Engineer: The target is a DUF3375 family protein from Gammaproteobacteria, possibly just one domain of it: MKQRARIARYRTLREQPLWKLLAADQAPEVIGLLQTLLLDSERRLPASVLHERLQRMLDELNVDQLLRELPRTAQVYIAHWLTQGWLERRLPEGAQQEEYELSTQAIQAIRFADGLEWTVRI

The starting binder is an antibody Fv: VH: EVQLVESGGGLVQPGGSLRLSCAASGFTSKTYETHWVRQAPGKGLEWVASIFNVDGFTYYADSVKGRFTISADTSKNTAYLQMNSLRAEDTAVYYCARIVYDFDKDYFDQTEYWGQGTLVTVSS VL: DIQMTQSPSSLSASVGDRVTITCRASQDIYYYLAWYQQKPGKAPKLLIYSATYLQSGVPSRFSGSRSGTDFTLTISSLQPEDFATYYCQQLDSSTGLRTFGQGTKVEIK

Modelled complex:
Amino acid sequence: MKQRARIARYRTLREQPLWKLLAADQAPEVIGLLQTLLLDSERRLPASVLHERLQRMLDELNVDQLLRELPRTAQVYIAHWLTQGWLERRLPEGAQQEEYELSTQAIQAIRFADGLEWTVRI
Amino acid sequence: EVQLVESGGGLVQPGGSLRLSCAASGFTSKTYETHWVRQAPGKGLEWVASIFNVDGFTYYADSVKGRFTISADTSKNTAYLQMNSLRAEDTAVYYCARIVYDFDKDYFDQTEYWGQGTLVTVSS
Amino acid sequence: DIQMTQSPSSLSASVGDRVTITCRASQDIYYYLAWYQQKPGKAPKLLIYSATYLQSGVPSRFSGSRSGTDFTLTISSLQPEDFATYYCQQLDSSTGLRTFGQGTKVEIK
């Protein structure tokens, strides 16, 4: 039956990093942090810089009780985002430490979510 | 089903070495961290060291830095604590603990598992 | 280094009492504080993480709060199984180091 084959295909596709990011319960927080860290200005960061910047952002968010949607440390989230396929790491030739960047599918997810703003017009 | 078992404790003289093991079984999570926590007889808890499985980063308490090394063998699902230059104040029950993250159910959800501890006695 | 001052070191209480235990940090640790329970001869058990989040499977009579660098564990109605020693644990997010408070023994009155 055509509908069974289509459903099976979409059940497989929803395991892709892009789908997982958009479907995550904390998608607004994760997308906002990833966009700020690795899309707005610098597309790659050394590991130590990413960890420090993310931790500072989390510390600032956790000062206000209202924004405690991400209560863990930067180390935990970076590990999770690597596992989900939203971050990638590489050791460039001559670099002193690994660099982190968004995966292609994470970029696509963030740009899709950011583009939803255009569907709300006067 | 889910279990952490410490081993390798015993009696050792000051200046000696000992390697503790923490064997894990029944775990399916891909994101976790392993900690060693010790408790001297009649005393409180002291965190010793930790390691993250995904990236291998390690952290040590100042009291053990340079003397102890935490490591893990993911293929054997076992963490280790190599203890060198042991001192009398290292005498304690050593617990291993694993913090396991389940981001699929709840982004905040974690489960923390502890072993029953292994005694290390450093005495002349 | 961050020092944690846990108080009291011991207290006596009756079943049904409201019990309050405090930890004070020597500097801002944001919400990076956990509360543990330990019974004699047993490994510690996590109760509260990130200062205020109740661990799954922990009874709702346990709660945590933060006011600046002061952190509080509250047991709203003490039960017989709650007689234990309680520890706070802070995480220094800049170094990855962790420190336990010295503990509070809750005893039957």

How does it sit?

Analyst: Every structure and binding effect here is computed, and none is measured. H: and L: mark the heavy and light chains, each numbered sequentially, and unprefixed residues belong to the target.

The Fv covers helices and the loop between them. CDR-L1 faces Gln55, Asp59 and Asn62, while CDR-L2 meets the loop at Arg68 and Pro71. CDR-H2 lies against Gln75 and Ala79, and CDR-H3 reaches from Arg72 to His80. This design is our template until a change betters it.

Engineer: What does L:Y31D do in CDR-L1?

Analyst: It makes binding more likely, by the model. L:Tyr31 rests against Asn62, Gln65 and Arg68 and hydrogen-bonds to Gln65. The aspartate trades that spread for a salt bridge with Arg68, and some heavy-chain contacts shift too. A negative charge probably suits this arginine better than a ring does. The template now carries L:Asp31.

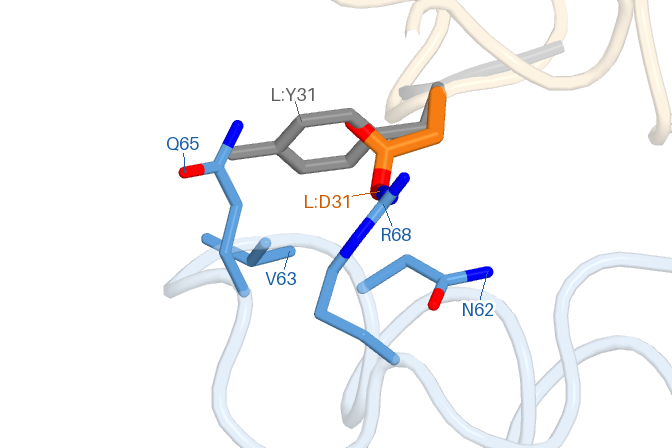
L:Y31D beside Asn62, Gln65 and Arg68, with the old side chain gray, the new one orange and target residues blue. Dashes in these pictures mark polar contacts in a single prediction; the text counts only contacts that most of the models share.

Engineer: And H:F108L, in CDR-H3?

Analyst: The model rates it less likely to bind, so it is dropped. In the current template, H:Phe108 lies against Arg72, Val76, Tyr77 and His80. Leucine instead touches Pro71 and hydrogen-bonds to Arg72 through its backbone. It is still hydrophobic, but seems unable to cover the helix as the ring does.

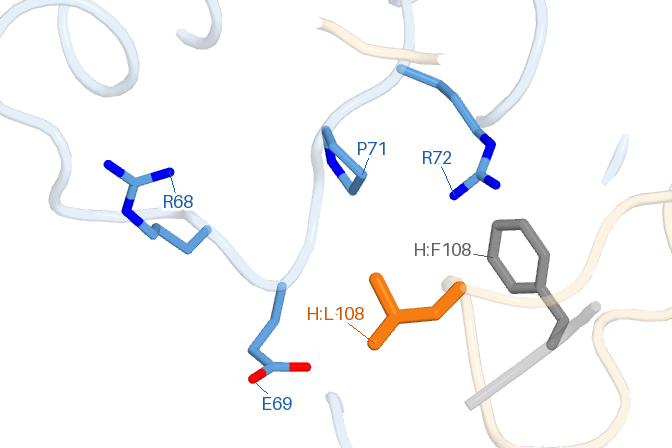
H:F108L near Arg68, Pro71 and Arg72, with the old binder laid onto the new pose.

Engineer: How does L:S50N fare in CDR-L2?

Analyst: Binding becomes less likely in the prediction, and serine stays. L:Ser50 nestles against Pro71, hydrogen-bonds to its backbone, and uses its own backbone to bond with Arg68. Asparagine keeps the Pro71 bond and adds one to Arg72, but loses the Arg68 bond and the close fit. A smaller side chain may sit better against this loop.

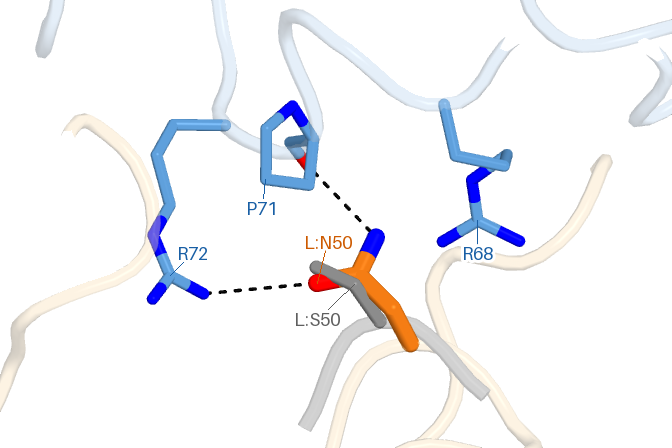
L:S50N with Arg68, Pro71 and Arg72.

Engineer: What about H:F108G?

Analyst: That design is less likely to bind, by the model, and is set aside. Glycine offers only a backbone hydrogen bond to Arg72, giving up the ring's contacts along the helix. Together with leucine, it suggests that the phenylalanine's broad surface is what counts.

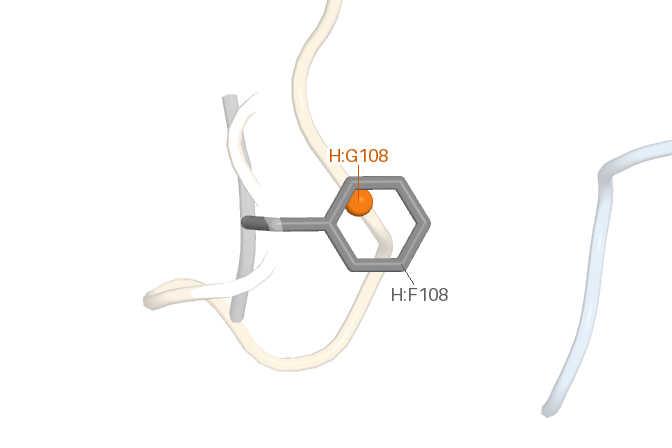
H:F108G, with the old binder laid onto the new pose and no target residue near enough to draw.

Engineer: In CDR-H2, what comes of H:F52A?

Analyst: The modelled chance of binding falls sharply. H:Phe52 leans on Gln75 and Ala79, and with alanine the model cannot place the Fv with confidence. The ring may be an anchor, but there are no reliable new contacts to check that against.

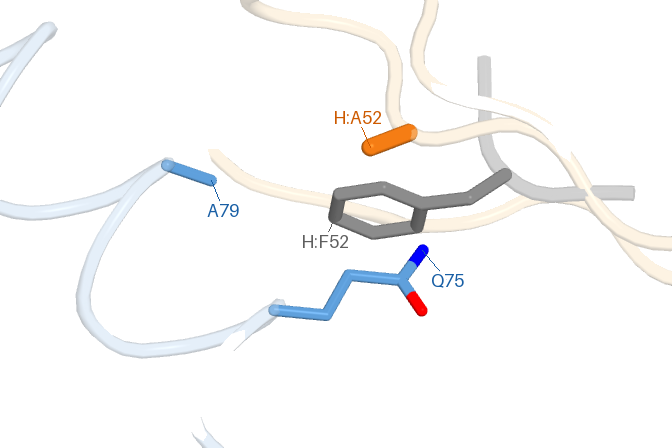
H:F52A with Gln75 and Ala79.

Engineer: And H:F52L at the same position?

Analyst: It is far less likely to bind in the model, so phenylalanine remains. Leucine still reaches Gln75 and Ala79, but H:Phe103 loses its hold on Ala79, Thr83 and Gln84. Given both replacements, I infer that the ring's size and shape help seat the heavy chain.

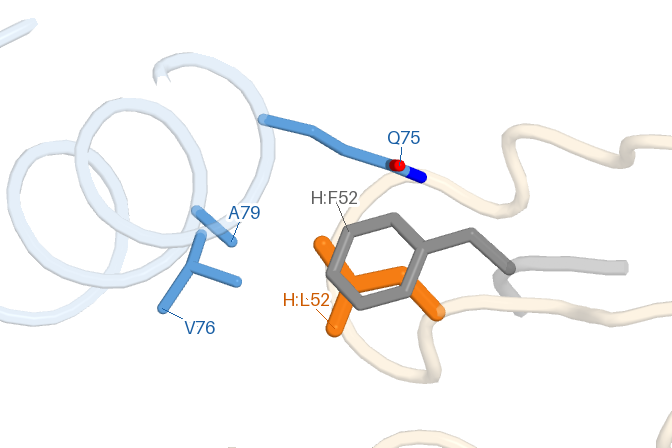
H:F52L with Gln75, Val76 and Ala79.

Engineer: What happens with L:Y32N in CDR-L1?

Analyst: The model makes binding much less likely. L:Tyr32 hydrogen-bonds to Gln55, Asp59 and Asn62 while resting on Thr73. With asparagine, no dependable pose emerges. It can form hydrogen bonds, but presumably lacks the reach and flat surface to link those residues.

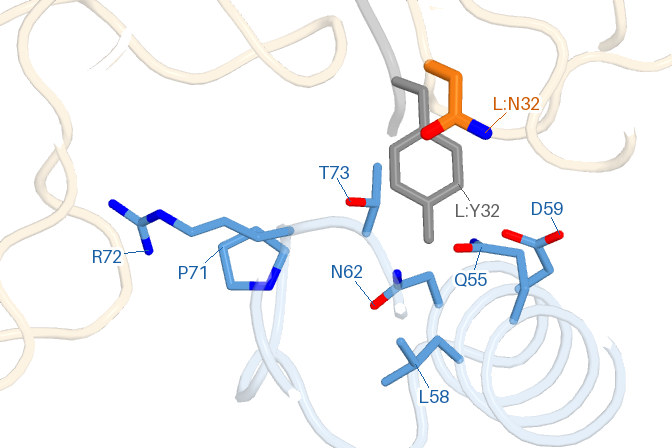
L:Y32N among Gln55, Asp59, Asn62 and Thr73.

Engineer: What does the step to H:Y107I bring in CDR-H3?

Analyst: A design far less likely to bind, by the model, which is not kept. In this template H:Tyr107 only grazes Gln26, and isoleucine makes no consistent target contact. The contacts don't explain so large a drop, though the tyrosine might support the loop's shape.

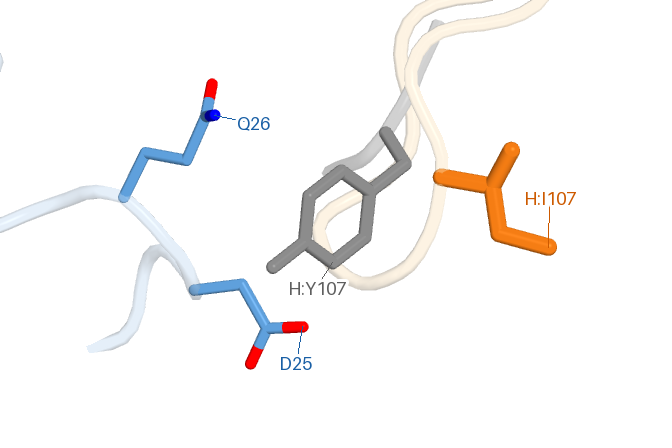
H:Y107I near Asp25 and Gln26.

Engineer: How about L:Y32K?

Analyst: Predicted binding is much less likely, and tyrosine stays. Lysine could in principle pair with Asp59, yet the model finds no trustworthy placement. Like asparagine, it lacks the rigid ring that probably holds tyrosine's hydroxyl among Gln55, Asp59 and Asn62.

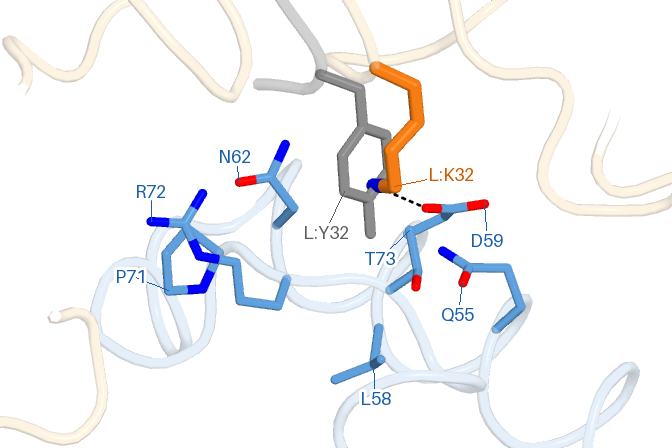
L:Y32K among Gln55, Asp59, Asn62 and Thr73.

Engineer: And L:Y30L, in the same loop?

Analyst: By the model, it is far less likely to bind, so the template is unchanged. Leucine touches Asp59 and Val63 just as L:Tyr30 does. Nearby, framework residue L:Arg66 loses a hydrogen bond to the backbone of Asn62, but that hardly accounts for the size of the effect. Touching the same residues need not mean fitting them equally well.

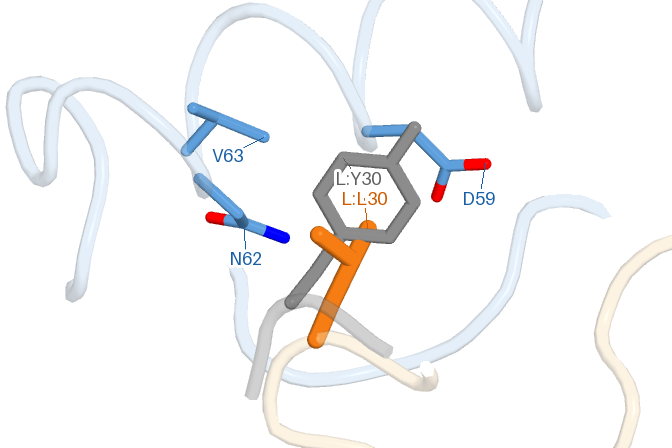
L:Y30L with Asp59, Asn62 and Val63.

Engineer: What does L:G96Y do in CDR-L3?

Analyst: The design becomes more likely to bind, by the model. L:Gly96 has no lasting target contact. Tyrosine fits against Gln55, Thr73 and Gln75, hydrogen-bonding to Gln55 and to the backbone of Ala74 and Gln75. It appears to fill unused space while meeting the polar groups that line it. L:Tyr96 joins L:Asp31 in the template.

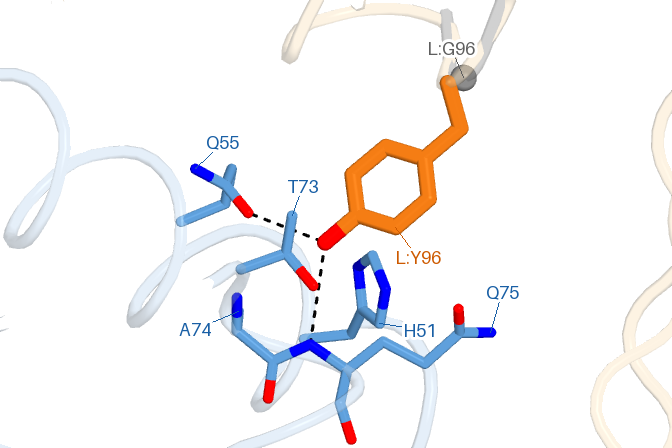
L:G96Y with Gln55, Thr73, Ala74 and Gln75.

Engineer: What about L:T52H in CDR-L2?

Analyst: The predicted likelihood of binding is about the same, so threonine is retained. L:Thr52 only brushes Gln65 and Arg68, whereas histidine lies against Arg68 and hydrogen-bonds to it. Perhaps another partner adds little to an arginine already engaged by L:Asp31.

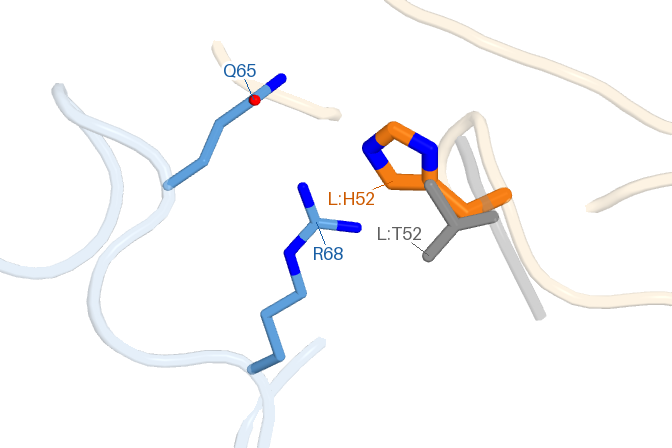
L:T52H with Gln65 and Arg68.

Engineer: How does H:F103Y turn out in CDR-H3?

Analyst: Less likely to bind, according to the model, and it is not carried forward. H:Phe103 covers Ala79, His80 and Thr83, with a backbone hydrogen bond to Gln84. Tyrosine keeps only the His80 contact, and L:Tyr32 loses touch with Thr73. The added hydroxyl may keep the ring from settling against the helix.

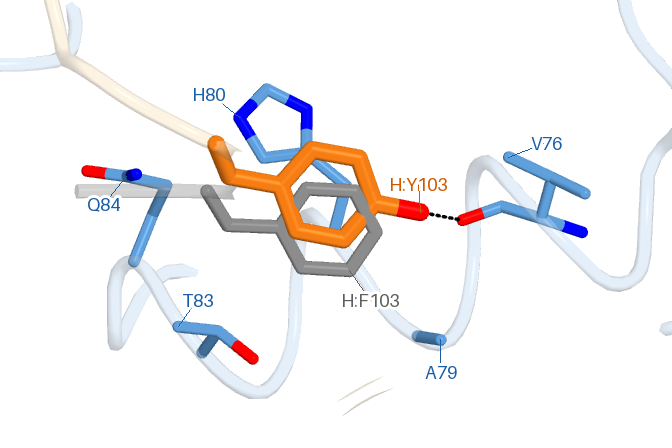
H:F103Y with Ala79, His80, Thr83 and Gln84.

Engineer: And L:Y53F in CDR-L2?

Analyst: The model finds it about as likely to bind as the template, which keeps its tyrosine. Both rings lie against Arg68 and Pro71, so the hydroxyl seems dispensable here.

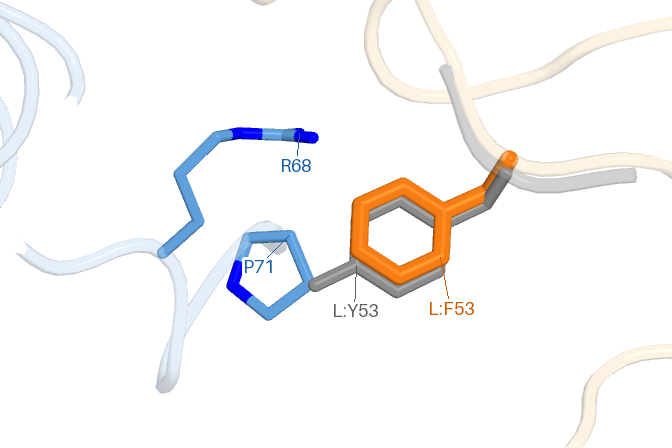
L:Y53F with Arg68 and Pro71.

Engineer: What follows from L:Y96L in CDR-L3?

Analyst: Modelled binding is less likely, and tyrosine stays. Leucine makes no stable target contact, losing the fit against Gln55, Thr73 and Gln75 along with the hydrogen bonds. Since glycine also falls short, the site seems to reward a long ring with a polar tip, although these variants don't separate ring from hydroxyl.

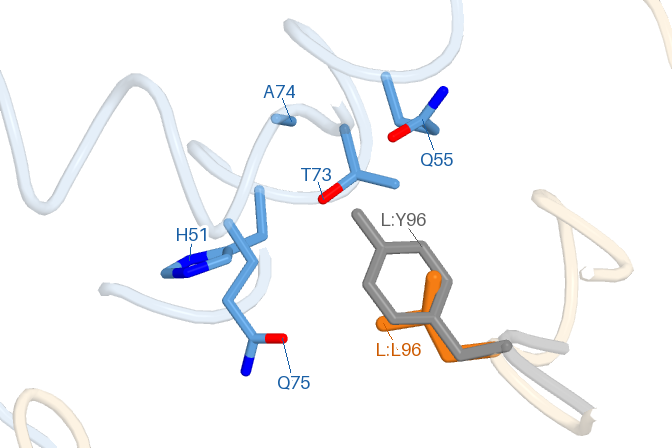
L:Y96L with Gln55, Thr73, Ala74 and Gln75.

Engineer: Which design is best overall?

Analyst: The one combining L:Y31D and L:G96Y: VH: EVQLVESGGGLVQPGGSLRLSCAASGFTSKTYETHWVRQAPGKGLEWVASIFNVDGFTYYADSVKGRFTISADTSKNTAYLQMNSLRAEDTAVYYCARIVYDFDKDYFDQTEYWGQGTLVTVSS VL: DIQMTQSPSSLSASVGDRVTITCRASQDIYDYLAWYQQKPGKAPKLLIYSATYLQSGVPSRFSGSRSGTDFTLTISSLQPEDFATYYCQQLDSSTYLRTFGQGTKVEIK

By the model, it is far more likely to bind than the starting design, though confidence in its interface is only moderate.

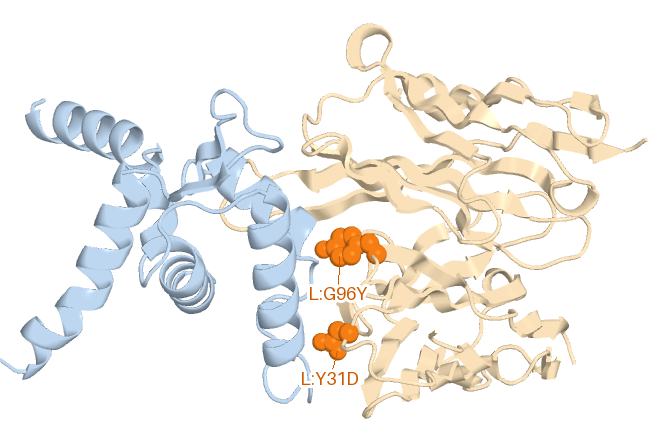
The whole final complex, with the target pale blue, the binder pale orange and the side chains that differ from the start as orange spheres.

Engineer: So what does this target want from a binder?

Analyst: The predictions favor aromatic rings on the helices and a negative charge at the loop. In the light chain, that means L:Asp31 paired with Arg68, L:Tyr32 and L:Tyr96 hydrogen-bonding around Gln55 and resting on Thr73, L:Tyr30 over Asp59 and Val63, and a small L:Ser50 beside Pro71. In the heavy chain, they favor phenylalanines at H:52, H:103 and H:108 along the stretch from Arg72 to Thr83, and keeping H:Tyr107 despite its sparse contacts.

L:52 tolerates histidine and L:53 tolerates phenylalanine, without predicted gain. The predictions argue against replacing the key rings with small, aliphatic or flexible side chains, enlarging L:Ser50 to asparagine, or adding a hydroxyl to H:Phe103.